Refining an antibody Fv against an ELMO domain-containing protein

The target was an ELMO domain-containing protein from Strongyloidea nematodes, and the sequence used may be just one domain of it. The binding site was a mostly helical surface with acidic, basic and hydrophobic side chains.

Target sequence: MAVVGINITSILVTRLRNGELLESAINVGGYLNAMNKLHRASILEFCKQWKEEKCTVKDCQHVLNRITSLLRHSQQTLLNSS

Starting Fv: VH: QVQLQQSGPELEKPGASVKISCKASGYTSEEDATNWVKQSHGKSLEWIGLIVPVYDYISYNQKFRGKATLTVDKSSSTAYMDLLSLTSEDSAVYFCARNNYFRSSFEYWGSGTPVTVSS VL: DIELTQSPAIMSASPGEKVTMTCSASSSDSYMHWYQQKSGTSPKRWIYDDTTLESGVPGRFSGSGSGNSYSLTISSVEAEDDATYYCQQEDDELYTFGSGTKVEIK

This is the structural model for those sequences.
């Protein structure tokens, strides 16, 4: 779980540097708040999918890649689904 | 068990557009993606793109951007693909296929929709 | 881009023979999946996650391999195995299929 958390933080920091968190920051009242909420939602979605799809260590990077796609393209829906 | 019912064969003229449908019935997961796959006569399968309704998420094979448009009607569990500006190279059988978005294989396949573009 | 080279393109076999087809990919980190397609029908998932048989698939089928070299083996072919078999991988949300191996049973 710690490795997953670090990877999601890295993804979010990259999106912050690229200016790709603006809409979420406006919607939730600041960049720090947006990063914290998206980080929590991403961890929860990872854990949900890990359990539901009965993933093993071999599946970890694939599930992270899917969460990355959702963070890039579906931030608000990811928050709402979690 | 999920069943995918696709719309019937299409015969169109070059330059036209066509919309084909894929209706899901049976038990489904909310993370299910509907994928579209092209099979030209005597050729392999080509992935066109996917749509994941729960995430309002669409992903296209870059080869098909501008050619295909994916939509879904959540209330009827029906996915659609529009093919634009048809040419003879678009003549193929088009399948819909379903997977959980977090898995990489296609568990369920539709019956296929033949599209023929006349010369 | 993952390009899946599948060999052979066509093979003939007599009932009872062991057949092996191969699938090569440029990506070593993805699962390999296999589909059976009979003439005029939809593909069916046959083997997924490298080695897992789909429900209802006869035990004479097996999947093997790792990295960039994968195989589907039929230990003793039967007439019903006459079909085309496609491999498939996904990498970075690009799903790529093999060119297919057509198995003809004499």
């Amino acid at each position: 779980m710690a490795v997953v958390g670090i990877n999601i933080t890295s993804i979010l920091v990259t999106r912050l540097r690229n200016g790709e968190l603006l809409e979420s920051a406006i919607n939730v009242g600041g960049y720090l708040n947006a990063m914290n909420k998206l980080h929590r939602a991403s961890i929860l979605e990872f854990c949900k999918q890990w359990k539901e799809e009965k993933c093993t260590v071999k599946d970890c990077q694939h599930v992270l890649n899917r969460i990355t796609s959702l963070l890039r393209h579906s931030q608000q829906t990811l928050l709402n689904s979690s | 068990q999920v069943q995918l019912q696709q719309s019937g064969p299409e015969l169109e003229k070059p330059g036209a557009s066509v919309k084909i449908s894929c209706k899901a019935s049976g038990y489904t997961s909310e993370e299910d993606a509907t994928n579209w796959v092209k099979q030209s006569h005597g050729k392999s399968l080509e992935w066109i793109g996917l749509i994941v309704p729960v995430y309002d998420y669409i992903s296209y094979n870059q080869k098909f951007r501008g050619k295909a448009t994916l939509t879904v009607d959540k209330s009827s569990s029906t996915a659609y693909m529009d093919l634009l500006s048809l040419t003879s190279e678009d003549s193929a059988v088009y399948f819909c296929a379903r997977n959980n978005y977090f898995r990489s294989s296609f568990e369920y396949w539709g019956s296929g929709t033949p599209v023929t573009v006349s010369s | 881009d993952i390009e899946l080279t599948q060999s052979p393109a066509i093979m003939s076999a007599s009932p009872g023979e062991k057949v092996t087809m191969t699938c090569s990919a440029s990506s070593s980190d993805s699962y390999m999946h296999w589909y059976q397609q009979k003439s005029g029908t939809s593909p069916k998932r046959w083997i997924y996650d490298d080695t897992t048989l789909e429900s209802g698939v006869p035990g004479r089928f097996s999947g093997s391999g790792s990295g960039n070299s994968y195989s589907l083996t039929i230990s003793s072919v039967e007439a019903e195995d006459d079909a085309t078999y496609y491999c498939q991988q996904e990498d970075d949300e690009l799903y790529t299929f093999g060119s297919g191996t057509k198995v003809e049973i004499k």

All structures and outcomes here were computed, with binding judged from models of the complex and never measured. H: and L: mark the binder's heavy and light chains, each numbered sequentially, and residues without a prefix belong to the target. Each mutant was built on the running best and compared with it, beginning with the starting Fv.

Predicted affinity for the H:V54→F + H:Y55→E mutant fell sharply. In CDR-H2, H:V54 had only grazed T77, but H:Y55 had packed against E45 and L70 and hydrogen-bonded to E45 and, through a backbone contact, S74. The mutant had no reliable pose. A glutamate near E45 may have brought repulsion in place of ring packing.

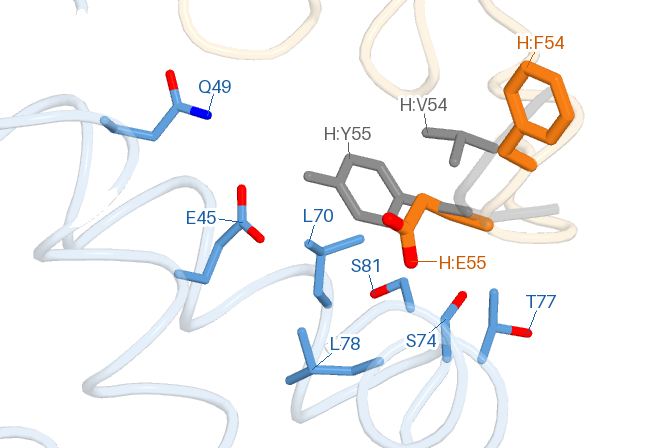
H:V54→F + H:Y55→E near E45, L70, S74 and T77, with old side chains gray, new ones orange and target residues blue. Dashes in these pictures mark polar contacts in a single prediction; a bond that most other predictions lack is treated as absent in the text.

H:Y55→I + L:Y95→I greatly destabilized the modelled complex, leaving no trustworthy pose. Isoleucine has no hydroxyl, so it could reproduce neither the H:Y55 hydrogen bond to E45 nor the one from L:Y95, in CDR-L3, to R66.

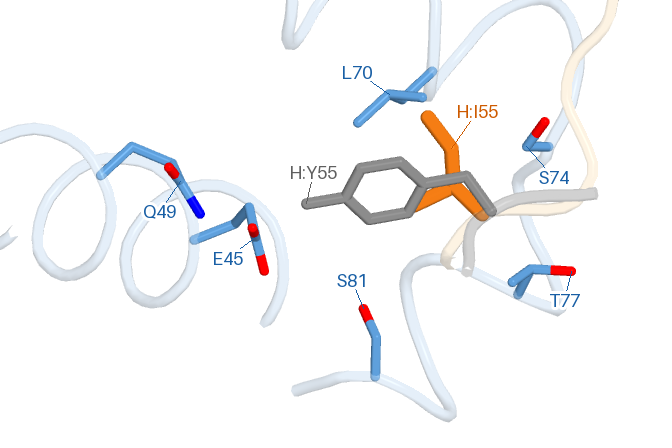
H:Y55→I laid onto the earlier design's pose, near E45, L70 and S74.

With H:D56→S + H:S104→Q + L:E93→N, the binder was predicted to bind less tightly. H:56 stayed marginal to S74 and T77, H:Q104 packed against H62 where serine had only brushed it, and L:N93 kept the hydrogen bond to S69 while adding one to R66. These contacts did not explain the decline, though removing negative charge near R66 may have mattered.

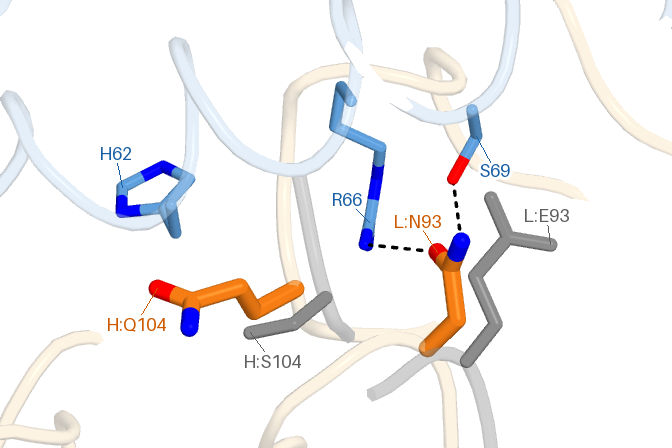
L:E93→N and H:S104→Q beside H62, R66 and S69.

The H:Y57→N + H:R103→K mutant was expected to bind less tightly than the running best. H:57 lost its packing on H73. In CDR-H3, lysine preserved arginine's salt bridge to D59 and packing on E53, and H:Y101 gained a hydrogen bond to S69. The cause was unclear, but keeping the charge at H:103 did not guarantee the same result.

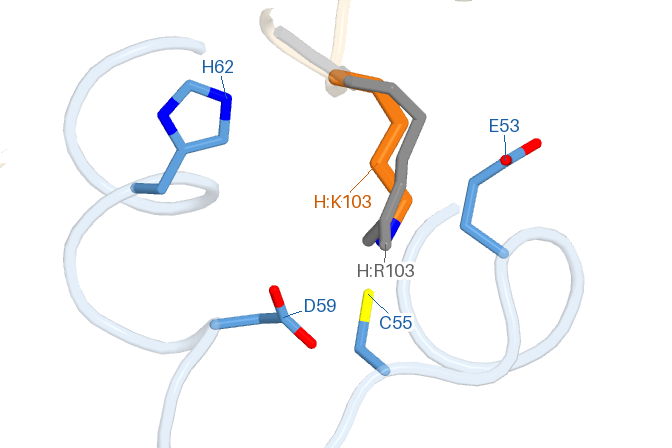
H:R103→K beside E53, D59 and H62.

Owing to H:R103→F + L:E90→D, the modelled complex weakened. Phenylalanine packed on K54, giving up E53 and the D59 salt bridge. The shorter L:D90 still paired with R66 but lost the hydrogen bond to H62. Contacts shifted elsewhere too, though an uncharged ring plausibly suited the acidic E53 and D59 poorly.

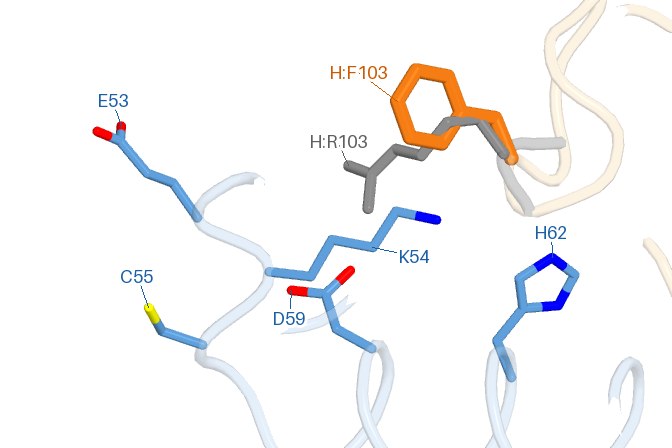
H:R103→F near E53, K54 and D59.

After H:Y57→V + H:N100→H + L:S30→Y, the binder was predicted to bind tighter, and this became the running best. Valine gave up packing on H73, histidine packed on E53 without asparagine's hydrogen bond, and L:Y30 in CDR-L1 lightly reached K58, Q61 and N65, where serine had made no steady contact. Some heavy-chain packing was lost, while new contacts joined H:Y101 to S69, L:Y31 to T56 and L:D92 to N65. Broader light-chain engagement may have helped, but no single replacement could be credited.

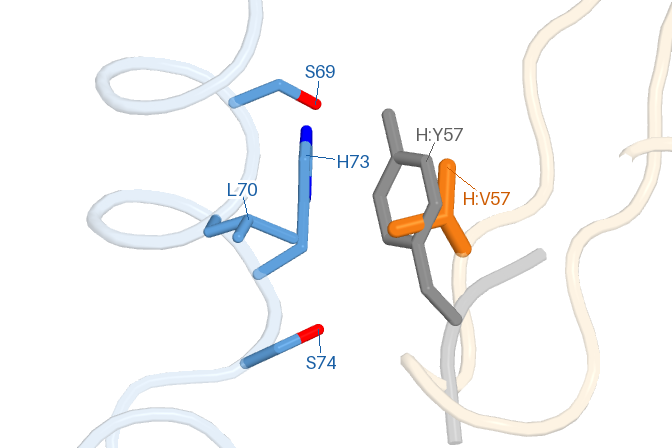
H:Y57→V near S69, L70, H73 and S74.

Predicted affinity dropped steeply with H:F102→L + H:R103→Y + L:E90→L, and no dependable pose emerged. H:F102 had lain against Q49, V63, R66 and I67, while the other two residues had formed salt bridges to D59 and R66. Removing both charges while reshaping that packing was probably too disruptive.

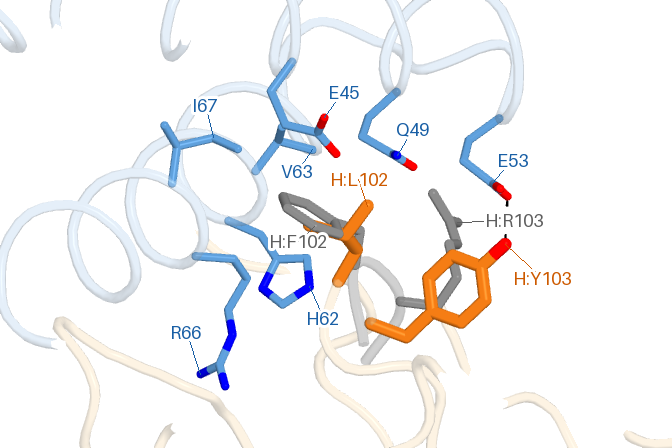
H:F102→L and H:R103→Y among Q49, E53, V63, R66 and I67.

H:Y101→M + L:Y30→H strongly destabilized the predicted complex, which could not be posed with confidence. L:Y30 had been peripheral, whereas H:Y101 had packed on R66, made a backbone hydrogen bond with it and hydrogen-bonded to S69. Flexible methionine, with no ring or hydroxyl, was the likelier culprit.

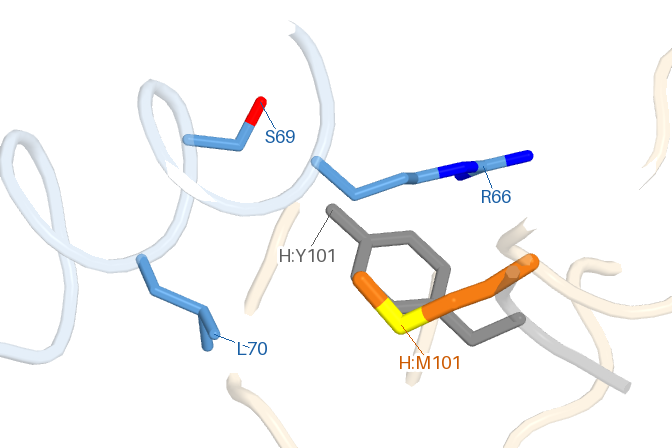
H:Y101→M beside R66, S69 and L70.

With H:D56→K + L:D92→S, the binder appeared in the model to bind more tightly, and both replacements were carried forward. H:K56 only skimmed H73, S74 and T77, but L:S92 hydrogen-bonded to N65, where aspartate had merely packed. L:Y30 also gained a hydrogen bond to N65, and H:Y101 regained packing on L70. A small hydroxyl may suit the N65 amide, although the charge reversal at H:56 could also have contributed.

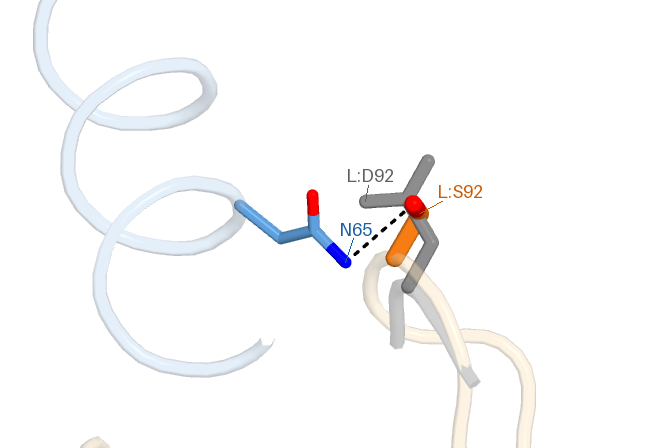
L:D92→S beside N65.

The H:Y101→F + H:R103→Y + L:E93→T mutant was expected to bind far less tightly than the running best, and its pose was unresolved. Phenylalanine kept the H:101 ring but not the hydroxyl, tyrosine could not form a salt bridge with D59, and threonine shortened the L:93 side chain that had reached S69. Any of these could have been costly.

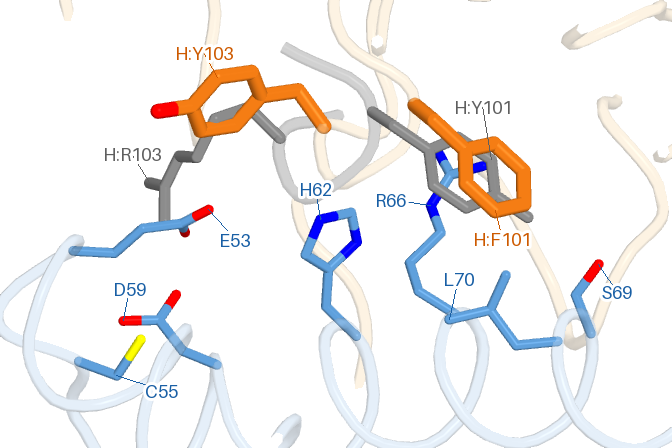
H:Y101→F and H:R103→Y near E53, D59, R66 and S69.

Owing to H:Y101→G + L:D29→E, the computed complex weakened greatly and had no credible pose. L:D29 had scarcely met K58, and its replacement was conservative. Glycine, however, removed the side chain that had packed on R66 and L70 and may have made CDR-H3 too flexible.

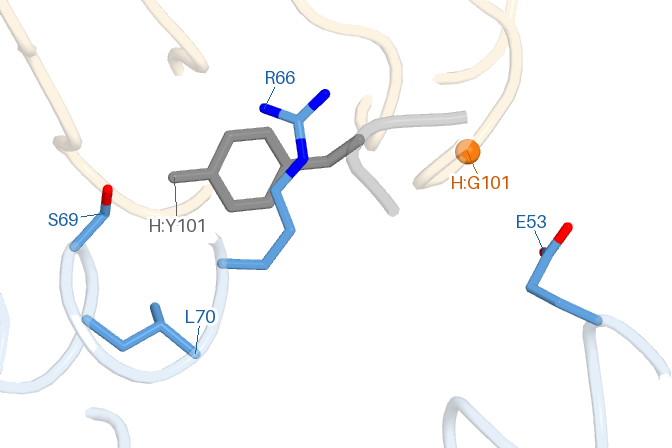
H:Y101→G near R66, S69 and L70.

After H:F102→V + L:Y95→E, the binder was predicted to bind about as before, so the running best was retained. Valine kept Q49, V63 and the backbone hydrogen bond to H62, and added E53, but lost R66, I67 and L70. L:E95 formed a salt bridge with R66 as L:E90 lost its own. Hydrogen bonds to S69 and N65 gave way to others with E45 and Q49, so gains and losses seemed to balance.

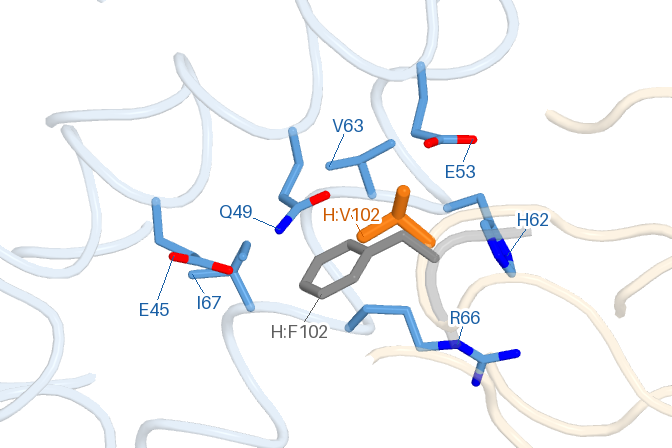
H:F102→V among Q49, E53, H62, V63, R66 and I67.

Predicted affinity for H:Y101→E + L:S28→D went far down, with no convincing pose. L:S28 had only brushed K58. Glutamate might seem a natural partner for R66, but H:101 had also packed on hydrophobic L70, and the position appeared to need more than a complementary charge.

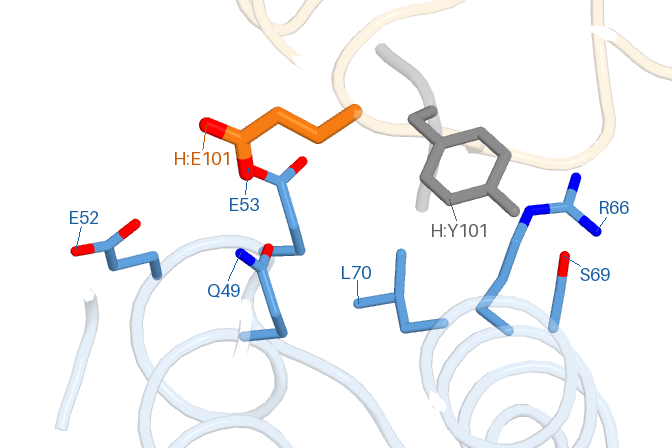
H:Y101→E laid onto the earlier design's pose, near E53, R66, S69 and L70.

H:Y55→T + L:D29→R + L:Y31→S heavily destabilized the modelled complex. Threonine kept L70, T77 and the S74 backbone bond but lost tyrosine's hydrogen bonds to E45 and Q49. L:S31 gave up the T56 hydrogen bond and nearly all contact with K58 and D59. L:R29 packed on and hydrogen-bonded to Q61, apparently too little to offset shrinking both aromatic residues.

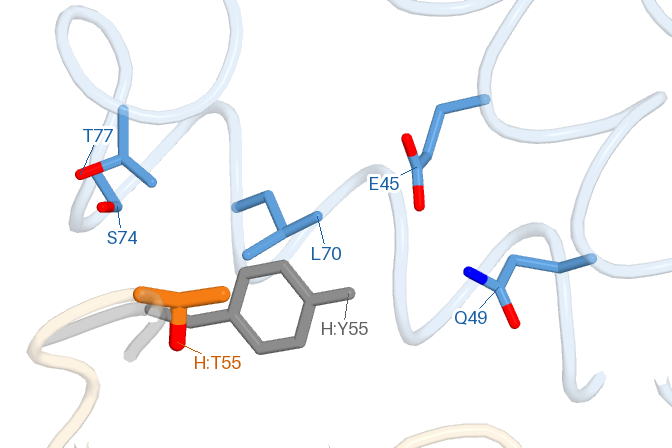
H:Y55→T near E45, Q49, L70, S74 and T77.

With L:D29→Y + L:Y31→H, the binder was predicted to bind more tightly, giving a new running best. L:Y29, like the aspartate, hardly touched K58. L:H31 kept the packing on K58 and exchanged the T56 hydrogen bond for one to D59, perhaps a good fit for the smaller polar ring. H:H100 gained a hydrogen bond to E53 and framework residue L:Y70 gained one to K58, although L:D49 came close to the like-charged D59.

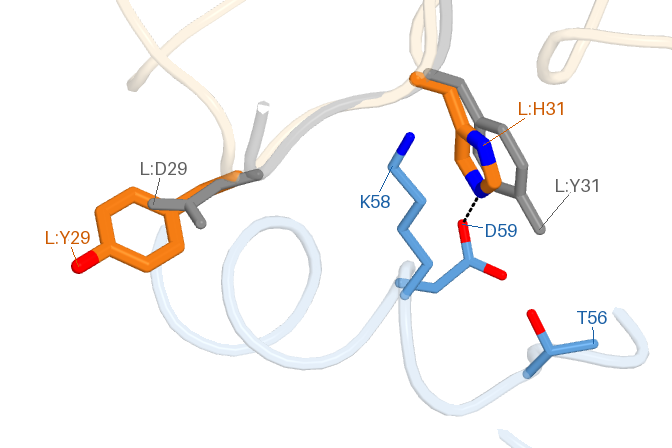
L:D29→Y and L:Y31→H beside T56, K58 and D59.

The L:H31→Y + L:S92→D mutant, which restored two starting residues, was expected to bind less tightly than the running best. Hydrogen bonds from L:31 to D59, L:92 to N65 and H:H100 to E53 disappeared. The returning T56 bond and a salt bridge from L:D92 to R72 evidently did not compensate, which supported histidine and serine as a pair.

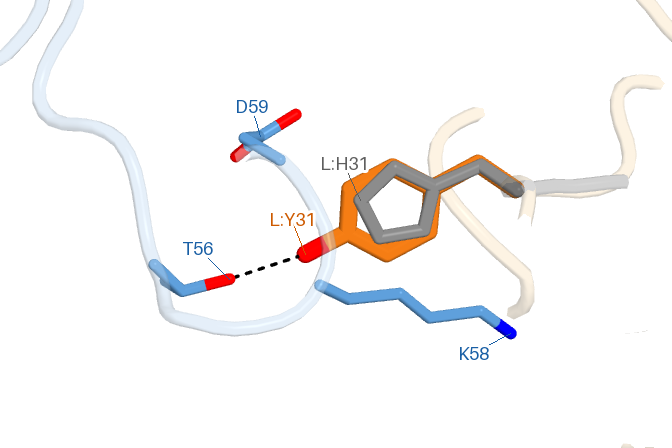
L:H31→Y beside T56, K58 and D59.

Owing to H:Y55→V + H:F102→H, the predicted complex weakened severely and lacked a reliable pose. Valine could not replace tyrosine's hydrogen bonds to E45 and Q49, and histidine put a polar ring where phenylalanine had met hydrophobic V63, I67 and L70. Either mismatch might have been responsible.

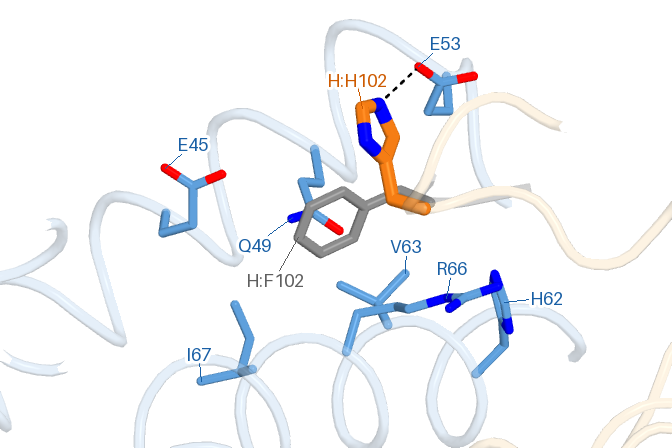
H:F102→H among Q49, H62, V63, R66 and I67.

After H:K56→Q + L:E93→Q, the binder was predicted to bind more loosely. H:56 still just grazed S74 and T77, and L:93 still hydrogen-bonded to S69, so the contacts offered no explanation. Both replacements removed a charge, which hinted at longer-range electrostatics.

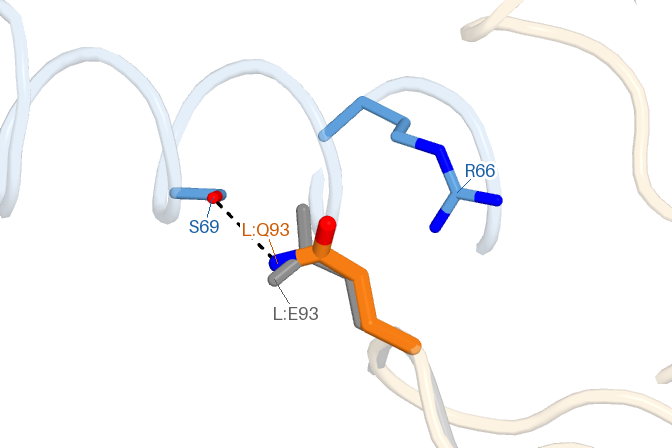
L:E93→Q beside R66 and S69.

The best design overall therefore carried H:D56→K + H:Y57→V + H:N100→H + L:D29→Y + L:S30→Y + L:Y31→H + L:D92→S. It was predicted to bind far better than the starting Fv, with moderate confidence in its interface.

Final Fv: VH: QVQLQQSGPELEKPGASVKISCKASGYTSEEDATNWVKQSHGKSLEWIGLIVPVYKVISYNQKFRGKATLTVDKSSSTAYMDLLSLTSEDSAVYFCARNHYFRSSFEYWGSGTPVTVSS VL: DIELTQSPAIMSASPGEKVTMTCSASSSYYHMHWYQQKSGTSPKRWIYDDTTLESGVPGRFSGSGSGNSYSLTISSVEAEDDATYYCQQEDSELYTFGSGTKVEIK

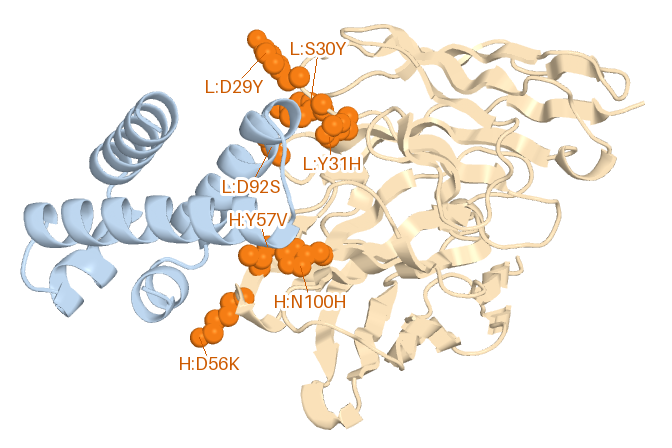
The whole final complex, with the target pale blue, the binder pale orange and side chains that differ from the start as orange spheres.

Because replacements always came in groups, the preferences at each position were inferences. The predictions favored tyrosine at H:55, spanning E45, Q49 and L70, and at H:101, against R66 and S69. Every mutant that replaced either fared far worse. H:102 suited a hydrophobic side chain facing V63, with phenylalanine retained and valine tolerated alongside L:E95.

Around that core, the predictions favored complementary charges: H:R103 for D59, L:E90 for R66, H:E31 for K48 and L:D50 for K58, with glutamate also kept at L:93. The best design added polar partners, with H:H100 at E53, L:H31 at D59, and L:Y30 and L:S92 at N65. The changes to avoid were giving up the H:55 or H:101 tyrosine, removing the charge at H:103, and shortening or neutralizing L:90 or L:93.